Shaping a nanobody against an iron-molybdenum cofactor biosynthesis protein

The target is a dinitrogenase iron-molybdenum cofactor biosynthesis protein from Candidatus Verstraetearchaeota. The site spans parts of its helices, neighboring strands and the loops between them, offering a mix of nonpolar side chains, polar groups and exposed backbone.

The target sequence: MKLAIVTDDGVNVSKHFGRAPYYLVVEVEGSSIKEKRLVPKLGHGQFHHGAHQQESRGPHMGSDQKHRAIINPISDCQVVICGGMGMGAYQSLILNGIRPIITNIDRAEEAIDAYLNGRIEDHPELIH

The starting binder, a nanobody of 121 residues: QVQLVESGGGLVQAGGSLRLSCAASGFTFSVWRMEWYRQAPGKEREGVATLLVSGHGTRYADSVKGRFTISRDNAKNTVYLQMNSLKPEDTAVYYCNVYADSGSPPLLEYWGQGTQVTVSA

In silico complex, binder last:
């Protein structure tokens, strides 16, 4: 199975699903970690890199289309772990068959370990 | 007690069809994902088809798109894999896999024992 941890830096769990630039994708077999990969993630602001002076605006995208584009890199993951997210993102993850877990654990490695040992607590009351 | 039992495998000539079944029993939890995997001798297990129970979606490996169809009969708690236009390359043990949510993390992962599919040239 594969877990995705939403992160700004590959080390800490992000509290902001929409803004975070990365997923840490962890492949597990049983309780053993087989691989970790840092995977680029679209943030809500990713299309505003004006330093390259490109008008890279595609067709207008509604929030559902934006969420699908954000989620697509982890579509093969069964679980996503984040420190917080909006209700729209939460619902979009569910519809894509990805179980969202909202954690108060700050460290990605600690969150992974807590998940694999069955000790992670889910905090859906922290949805914005 | 959760059990997954695959059936419907066998020997078939190239171009033929088979329908695999995965009978699920003993679930008291919400099912999130139902998947078919396959493993040929000496190869890694690979994903074939996914049914997204919560989102009403399906996904397929590129090698089987247009030939295989995953479906569910909710009344029978059974997942099917309809395999058409079979090729010798489809020869493998086929496994049913289910992810379920007990109401608290982690997700529970279940595997069947597998059913052999052999496609002769």
């Amino acid at each position: 199975m594969k877990l995705a941890i939403v992160t700004d830096d590959g080390v800490n769990v992000s509290k902001h699903f929409g803004r975070a630039p990365y997923y840490l994708v962890v492949e597990v077999e049983g309780s053993s970690i087989k691989e970790k990969r840092l995977v680029p993630k679209l943030g809500h602001g990713q299309f505003h890199h004006g330093a390259h002076q490109q008008e890279s605006r595609g067709p207008h995208m509604g929030s559902d289309q934006k969420h699908r584009a954000i989620i697509n890199p982890i579509s093969d993951c069964q679980v996503v772990i984040c420190g917080g997210m909006g209700m729209g993102a939460y619902q979009s993850l569910i519809l894509n068959g990805i179980r969202p877990i909202i954690t108060n654990i700050d460290r990605a490695e600690e969150a992974i370990d807590a998940y694999l040992n069955g000790r992670i607590e889910d905090h859906p009351e922290l949805i914005h | 007690q959760v059990q997954l039992v695959e059936s419907g495998g066998g020997l078939v000539q190239a171009g033929g069809s088979l329908r695999l079944s995965c009978a699920a029993s003993g679930f008291t939890f919400s099912v999130w994902r139902m998947e078919w995997y396959r493993q040929a001798p000496g190869k890694e297990r690979e994903g074939v088809a996914t049914l997204l129970v919560s989102g009403h979606g399906t996904r397929y490996a590129d090698s089987v798109k247009g030939r295989f169809t995953i479906s569910r009969d909710n009344a029978k708690n059974t997942v099917y894999l309809q395999m058409n236009s079979l090729k010798p390359e489809d020869t493998a043990v086929y496994y049913c896999n289910v992810y379920a949510d007990s109401g608290s993390p982690p997700l529970l992962e279940y595997w069947g024992q597998g059913t052999q599919v052999t496609v002769s040239a």

All structures and outcomes here are computed predictions, and none comes from an experiment. Residues are numbered sequentially along each chain, without an antibody numbering scheme. Each trial makes one or two swaps in the nanobody's binding loops (CDR1, CDR2 and CDR3) and is compared with the running best.

The first trial puts isoleucine in place of Pro106 and methionine in place of Leu107, both in CDR3. The proline rests on the target's Tyr115 and Gly118, while the leucine meets Gln78, Val79 and Arg99 and hydrogen bonds to Tyr115 through its backbone. The pair is predicted to strengthen binding and is kept. Ile106 has the same partners, and Met107 trades the target's Val79 for Met1. The binder's Arg33 and Pro105 also gain hydrogen bonds. The loop may fit better overall, though neither swap can be credited alone.

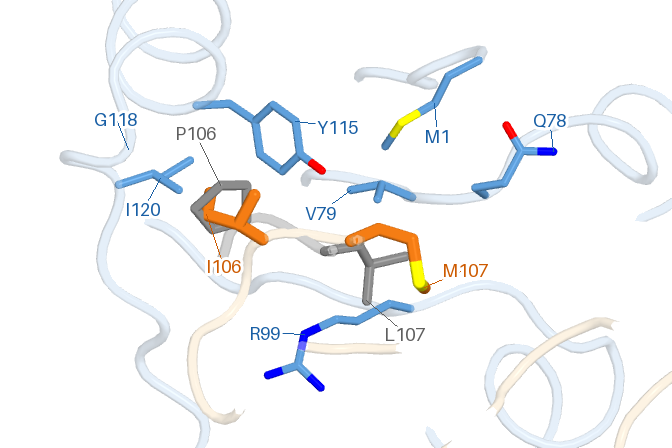
Isoleucine in place of Pro106 and methionine in place of Leu107, with old side chains gray, new ones orange, and target residues including Met1, Gln78 and Tyr115 blue. The close-ups each come from a single predicted structure, whose polar contacts are dashed; the text counts only contacts that most of the models share.

Next comes arginine in place of Pro105, which lies against the target's Ile101, Ile120 and Asp122 and makes a backbone hydrogen bond to Arg99. The variant ranks far lower and cannot be placed reliably on the target. A long, charged side chain probably suits the two isoleucines poorly, and proline's rigidity is lost too.

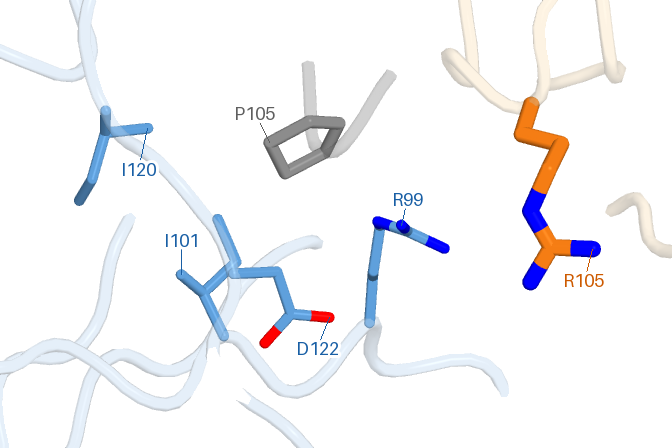
Arginine in place of Pro105, laid onto the earlier pose beside target Arg99, Ile101, Ile120 and Asp122.

The third trial tries isoleucine in place of Ser54, a CDR2 residue that only grazes the target's Leu95. This is computed to be favorable and joins the running best. Ile54 settles against the target's Ile94, and that nonpolar contact likely explains the gain, which comes even though the binder's Asp101 loses its salt bridge to target Arg99.

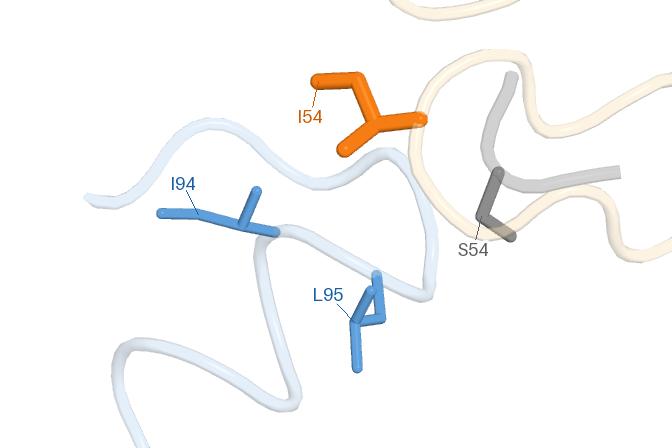
Isoleucine in place of Ser54, near target Ile94 and Leu95.

The fourth trial combines glutamine in place of Tyr99 with arginine in place of Met107. Both old residues touch the target's Met1, with the tyrosine also meeting Gln78 and the methionine Arg99 and Tyr115. Predicted binding weakens sharply, and no dependable pose emerges. Stripping nonpolar cover from Met1 could be responsible, as could bringing a positive charge near the target's Arg99.

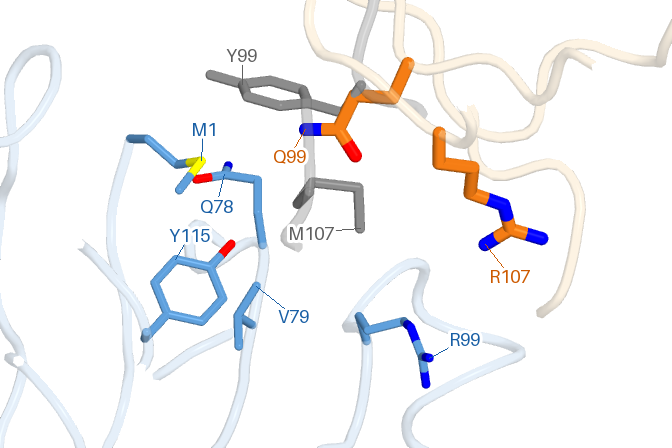
Glutamine in place of Tyr99 and arginine in place of Met107, laid onto the earlier pose by target Met1, Gln78 and Arg99.

Tyrosine in place of Val53 changes a residue with no consistent target contact. The design ranks far lower. The tyrosine finds no lasting partner either, so the contacts do not explain the drop.

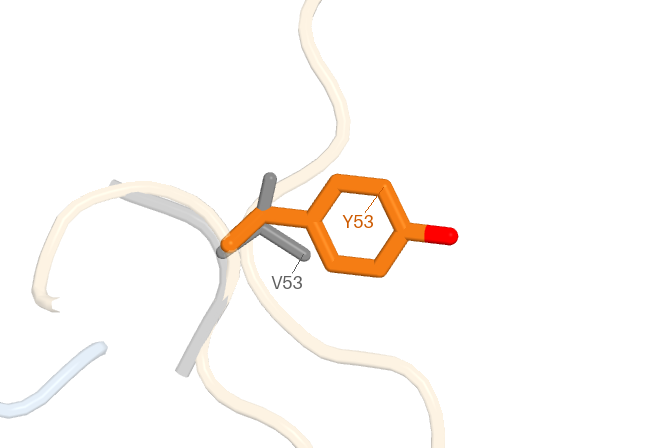
Tyrosine in place of Val53, with no target residue close enough to draw.

The sixth trial puts valine in place of Ile54, which leans on the target's Ile94, and alanine in place of Gly55, which brushes its Leu95. Together they are predicted to diminish binding. Ala55 sits against Leu95, but Val54 only skims Ile94 and Leu95. The shorter reach at position 54 may cost more than the new methyl group offers.

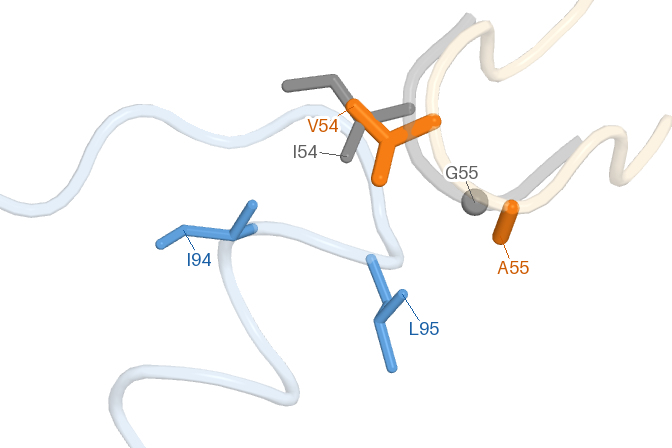
Valine in place of Ile54 and alanine in place of Gly55, near target Ile94 and Leu95.

The seventh pairs isoleucine in place of Gly55, beside the target's Leu95, with leucine in place of Met107, which contacts its Met1, Arg99 and Tyr115. The result is computed to be strongly unfavorable. Ile55 presses on Leu95, Leu107 resumes its original contacts, and the binder's Asp101 regains its salt bridge. Those contacts do not account for so large a loss, though a branched residue might strain a turn that glycine makes easily.

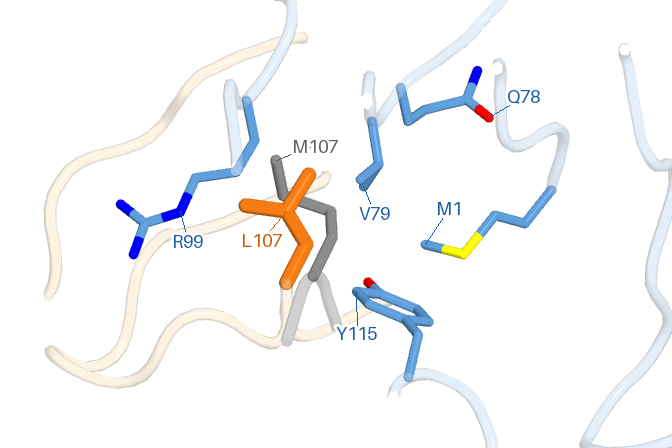
Leucine in place of Met107, among target Met1, Gln78, Val79, Arg99 and Tyr115.

Isoleucine in place of Tyr99 then arrives with lysine in place of Glu109. The tyrosine covers the target's Met1 and Gln78, and the glutamate just reaches Met1. This variant ranks lower. Ile99 retains only Gln78, Lys109 stays peripheral, and the binder's Trp32 loses touch with target Pro100. The missing aromatic ring is a plausible cause, but the charge reversal may contribute.

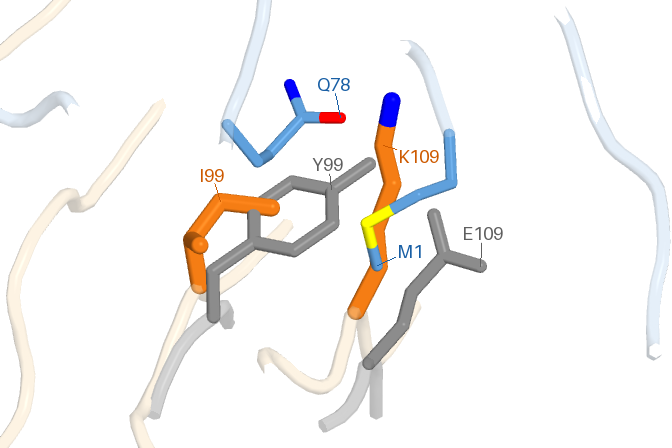
Isoleucine in place of Tyr99 and lysine in place of Glu109, near target Met1 and Gln78.

The ninth trial has one swap, tyrosine in place of Gly55, at the edge of the target's Leu95. It is predicted to weaken binding, although the ring lies against Leu95 and the binder's Asp101 recovers its salt bridge. Bulk here seems to carry a cost, perhaps in loop shape, that extra contact does not repay.

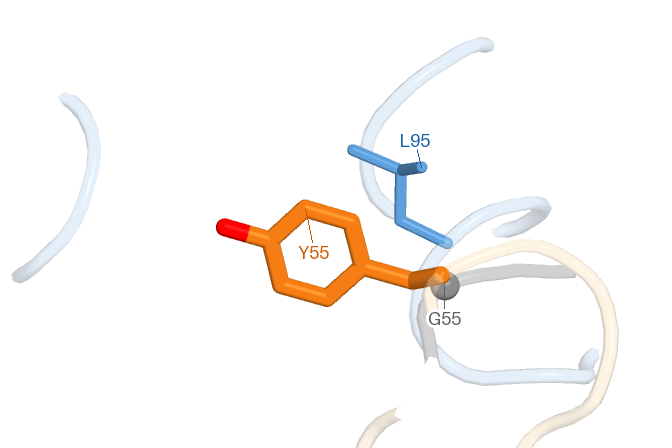
Tyrosine in place of Gly55, beside target Leu95.

The tenth puts asparagine in place of Asp101, now in faint contact with the target's Arg99, and phenylalanine in place of Ile106, which rests on its Tyr115 and Gly118. Predicted binding is greatly diminished. Asn101 remains marginal, Phe106 extends to target Ile120, and the binder's Pro105 loses target Asp122. Either the loss of negative charge or crowding by the ring could be at work.

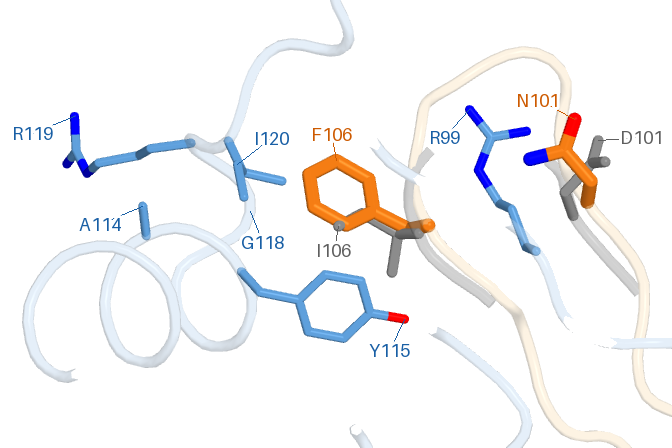
Asparagine in place of Asp101 and phenylalanine in place of Ile106, near target Arg99, Tyr115, Gly118 and Ile120.

The eleventh trial brings isoleucine in place of Leu52, which touches the target's Asn96, and glutamate in place of Asp101, near its Arg99. The ranking is essentially unchanged, so the running best stays. Ile52 adds contact with target Gly97, and Glu101 forms a salt bridge with Arg99. Both swaps preserve side chain character, which may be why the pair is tolerated.

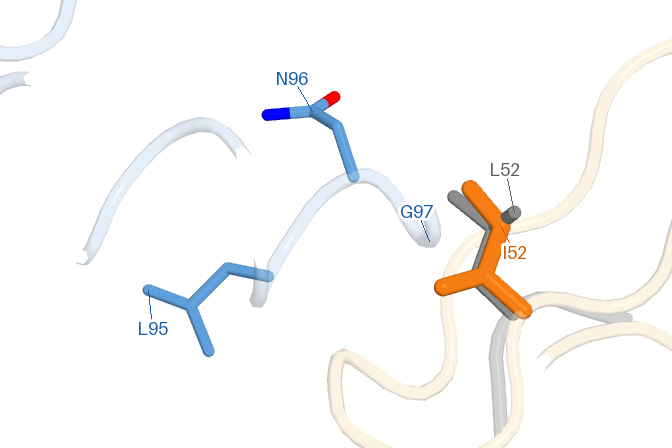
Isoleucine in place of Leu52, near target Leu95, Asn96 and Gly97.

Serine in place of Gly55 revisits the light contact with the target's Leu95. Predicted binding holds about level, and the swap is not kept. Ser55 touches Leu95 and hydrogen bonds to its backbone. That bond may just offset the cost of giving up glycine.

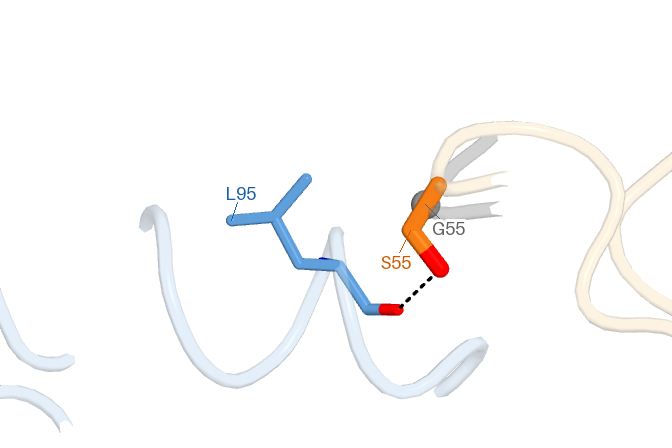
Serine in place of Gly55, beside target Leu95.

The thirteenth trial puts lysine in place of Asp101, which scarcely reaches the target's Arg99. This is computed to be highly unfavorable, and the binder's position becomes uncertain. Repulsion between lysine and arginine is the likely reason, consistent with the level result for the glutamate variant and the fall for the asparagine one.

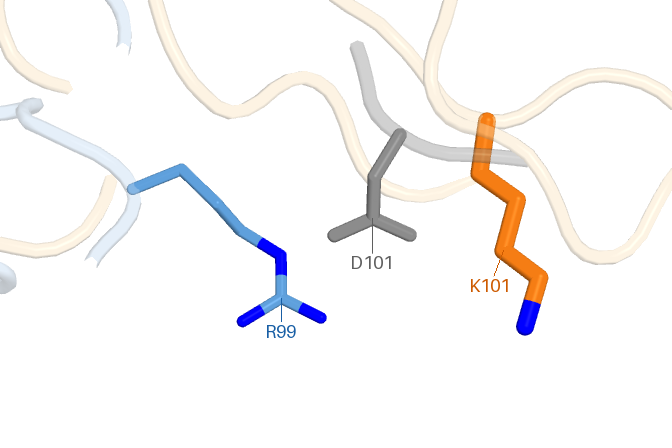
Lysine in place of Asp101, laid onto the earlier pose beside target Arg99.

Next are alanine in place of Ser104, which grazes the target's Arg99, and leucine in place of Pro105, which sits on its Ile101, Ile120 and Asp122. The pair ranks far lower. Ala104 has no stable contact, and Leu105 exchanges the target's Ile101 for Glu121. Together with the arginine result, this suggests that proline's shape matters, although the alanine may share the blame.

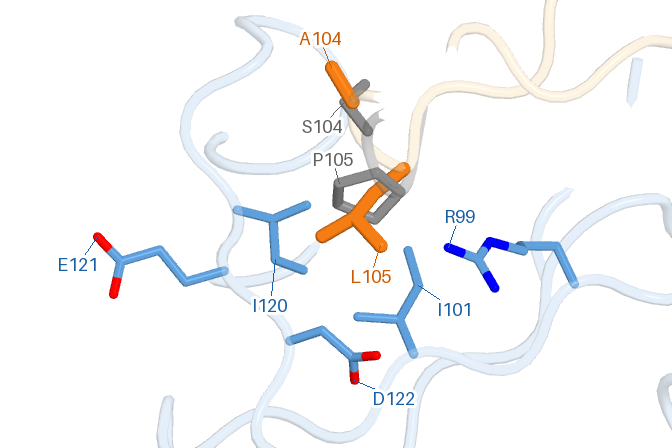
Alanine in place of Ser104 and leucine in place of Pro105, near target Arg99, Ile101, Ile120 and Glu121.

The fifteenth trial uses tryptophan in place of Leu52, against the target's Asn96, and threonine in place of Tyr99, against its Met1 and Gln78. Binding is predicted to weaken. Trp52 spreads over target Ser75, Asn96 and Gly97 and bonds to the Asn96 backbone, but the binder's Arg59 loses its own bond to Asn96. Thr99 keeps only Gln78, as isoleucine did, so losing the tyrosine may again be costly.

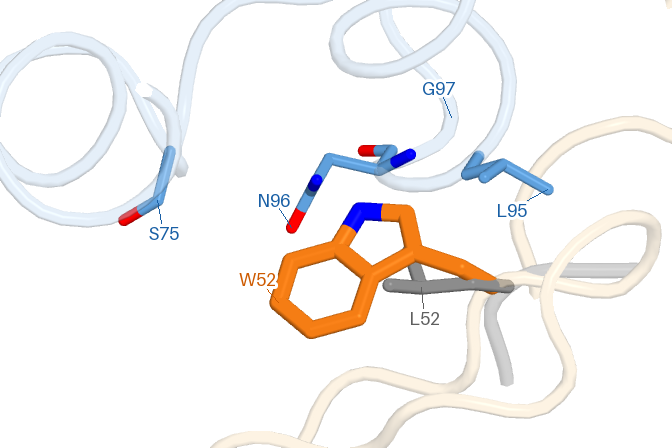
Tryptophan in place of Leu52, near target Ser75, Asn96 and Gly97.

The sixteenth puts glycine in place of Phe29, a CDR1 residue without steady target contact, and glycine in place of Ser104, on the fringe of the target's Arg99. The pair is predicted to boost binding and becomes the running best. Gly29 also lacks a regular partner, but the Gly104 backbone hydrogen bonds to Arg99, and the binder's Asp101 regains its salt bridge. Glycine may let CDR3 bend toward that arginine, though an indirect effect from position 29 remains possible.

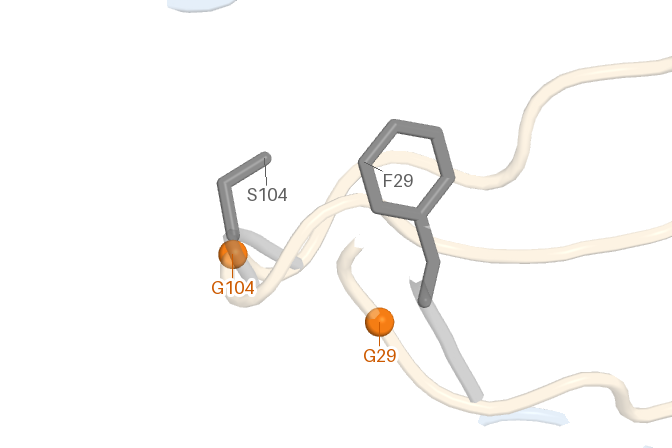
Glycine in place of both Phe29 and Ser104, with no target residue drawn.

The seventeenth tries alanine in place of Ile54, which meets the target's Ile94, and proline in place of Gly104, which bonds to its Arg99. The design ranks lower. Ala54 touches both Ile94 and Leu95, while Pro104 loses the hydrogen bond. A stiffer backbone at 104 and less nonpolar bulk at 54 are both plausible causes.

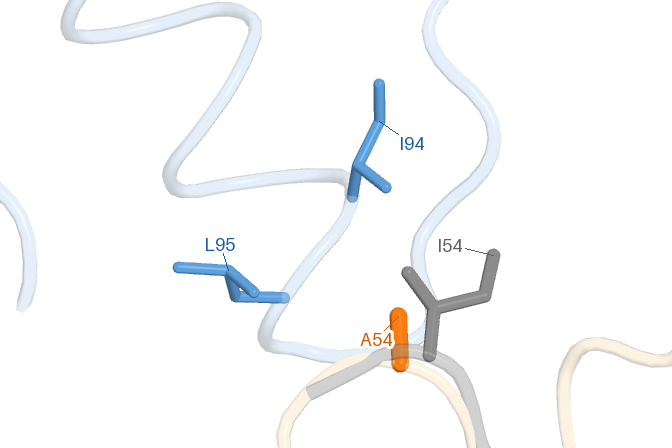
Alanine in place of Ile54, near target Ile94 and Leu95.

The overall best comes from the sixteenth trial and carries Gly29, Ile54, Gly104, Ile106 and Met107. It ranks far higher than the start, and its interface is predicted with confidence.

Its sequence: QVQLVESGGGLVQAGGSLRLSCAASGFTGSVWRMEWYRQAPGKEREGVATLLVIGHGTRYADSVKGRFTISRDNAKNTVYLQMNSLKPEDTAVYYCNVYADSGGPIMLEYWGQGTQVTVSA

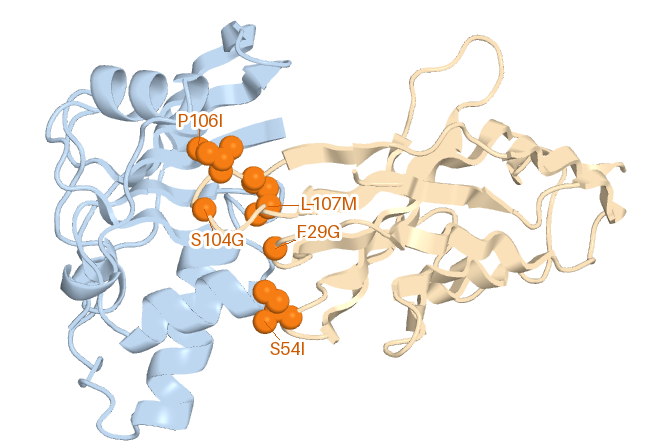
The final complex, with the target pale blue, the binder pale orange, and side chains that differ from the start as orange spheres.

The predictions favor a binder that combines nonpolar contact with hydrogen bonds to the target's backbone. The binder's Trp32 lies across target Ile94 and Gly97 through Pro100, its Arg33 bonds to the backbone of Ser75, Cys77, Asn96 and Gly97, and its Arg59 bonds to that of Ser75. These three were never swapped, so their importance is inferred from structure alone. In CDR2, the favored pattern is leucine or isoleucine at 52, valine at 53, isoleucine at 54 against target Ile94, and glycine or serine at 55.

In CDR3, the predictions favor Tyr99 and Met107 over the target's Met1 and Gln78, and an acidic residue at 101 with glycine at 104 facing its Arg99. Proline at 105 suits target Ile101 and Ile120, and isoleucine at 106 suits Tyr115 and Gly118. Several of these preferences rest on paired swaps. The changes to avoid are positive charge near the target's Arg99, bulky residues at 53 or 55, and replacement of the binder's Tyr99 or Pro105.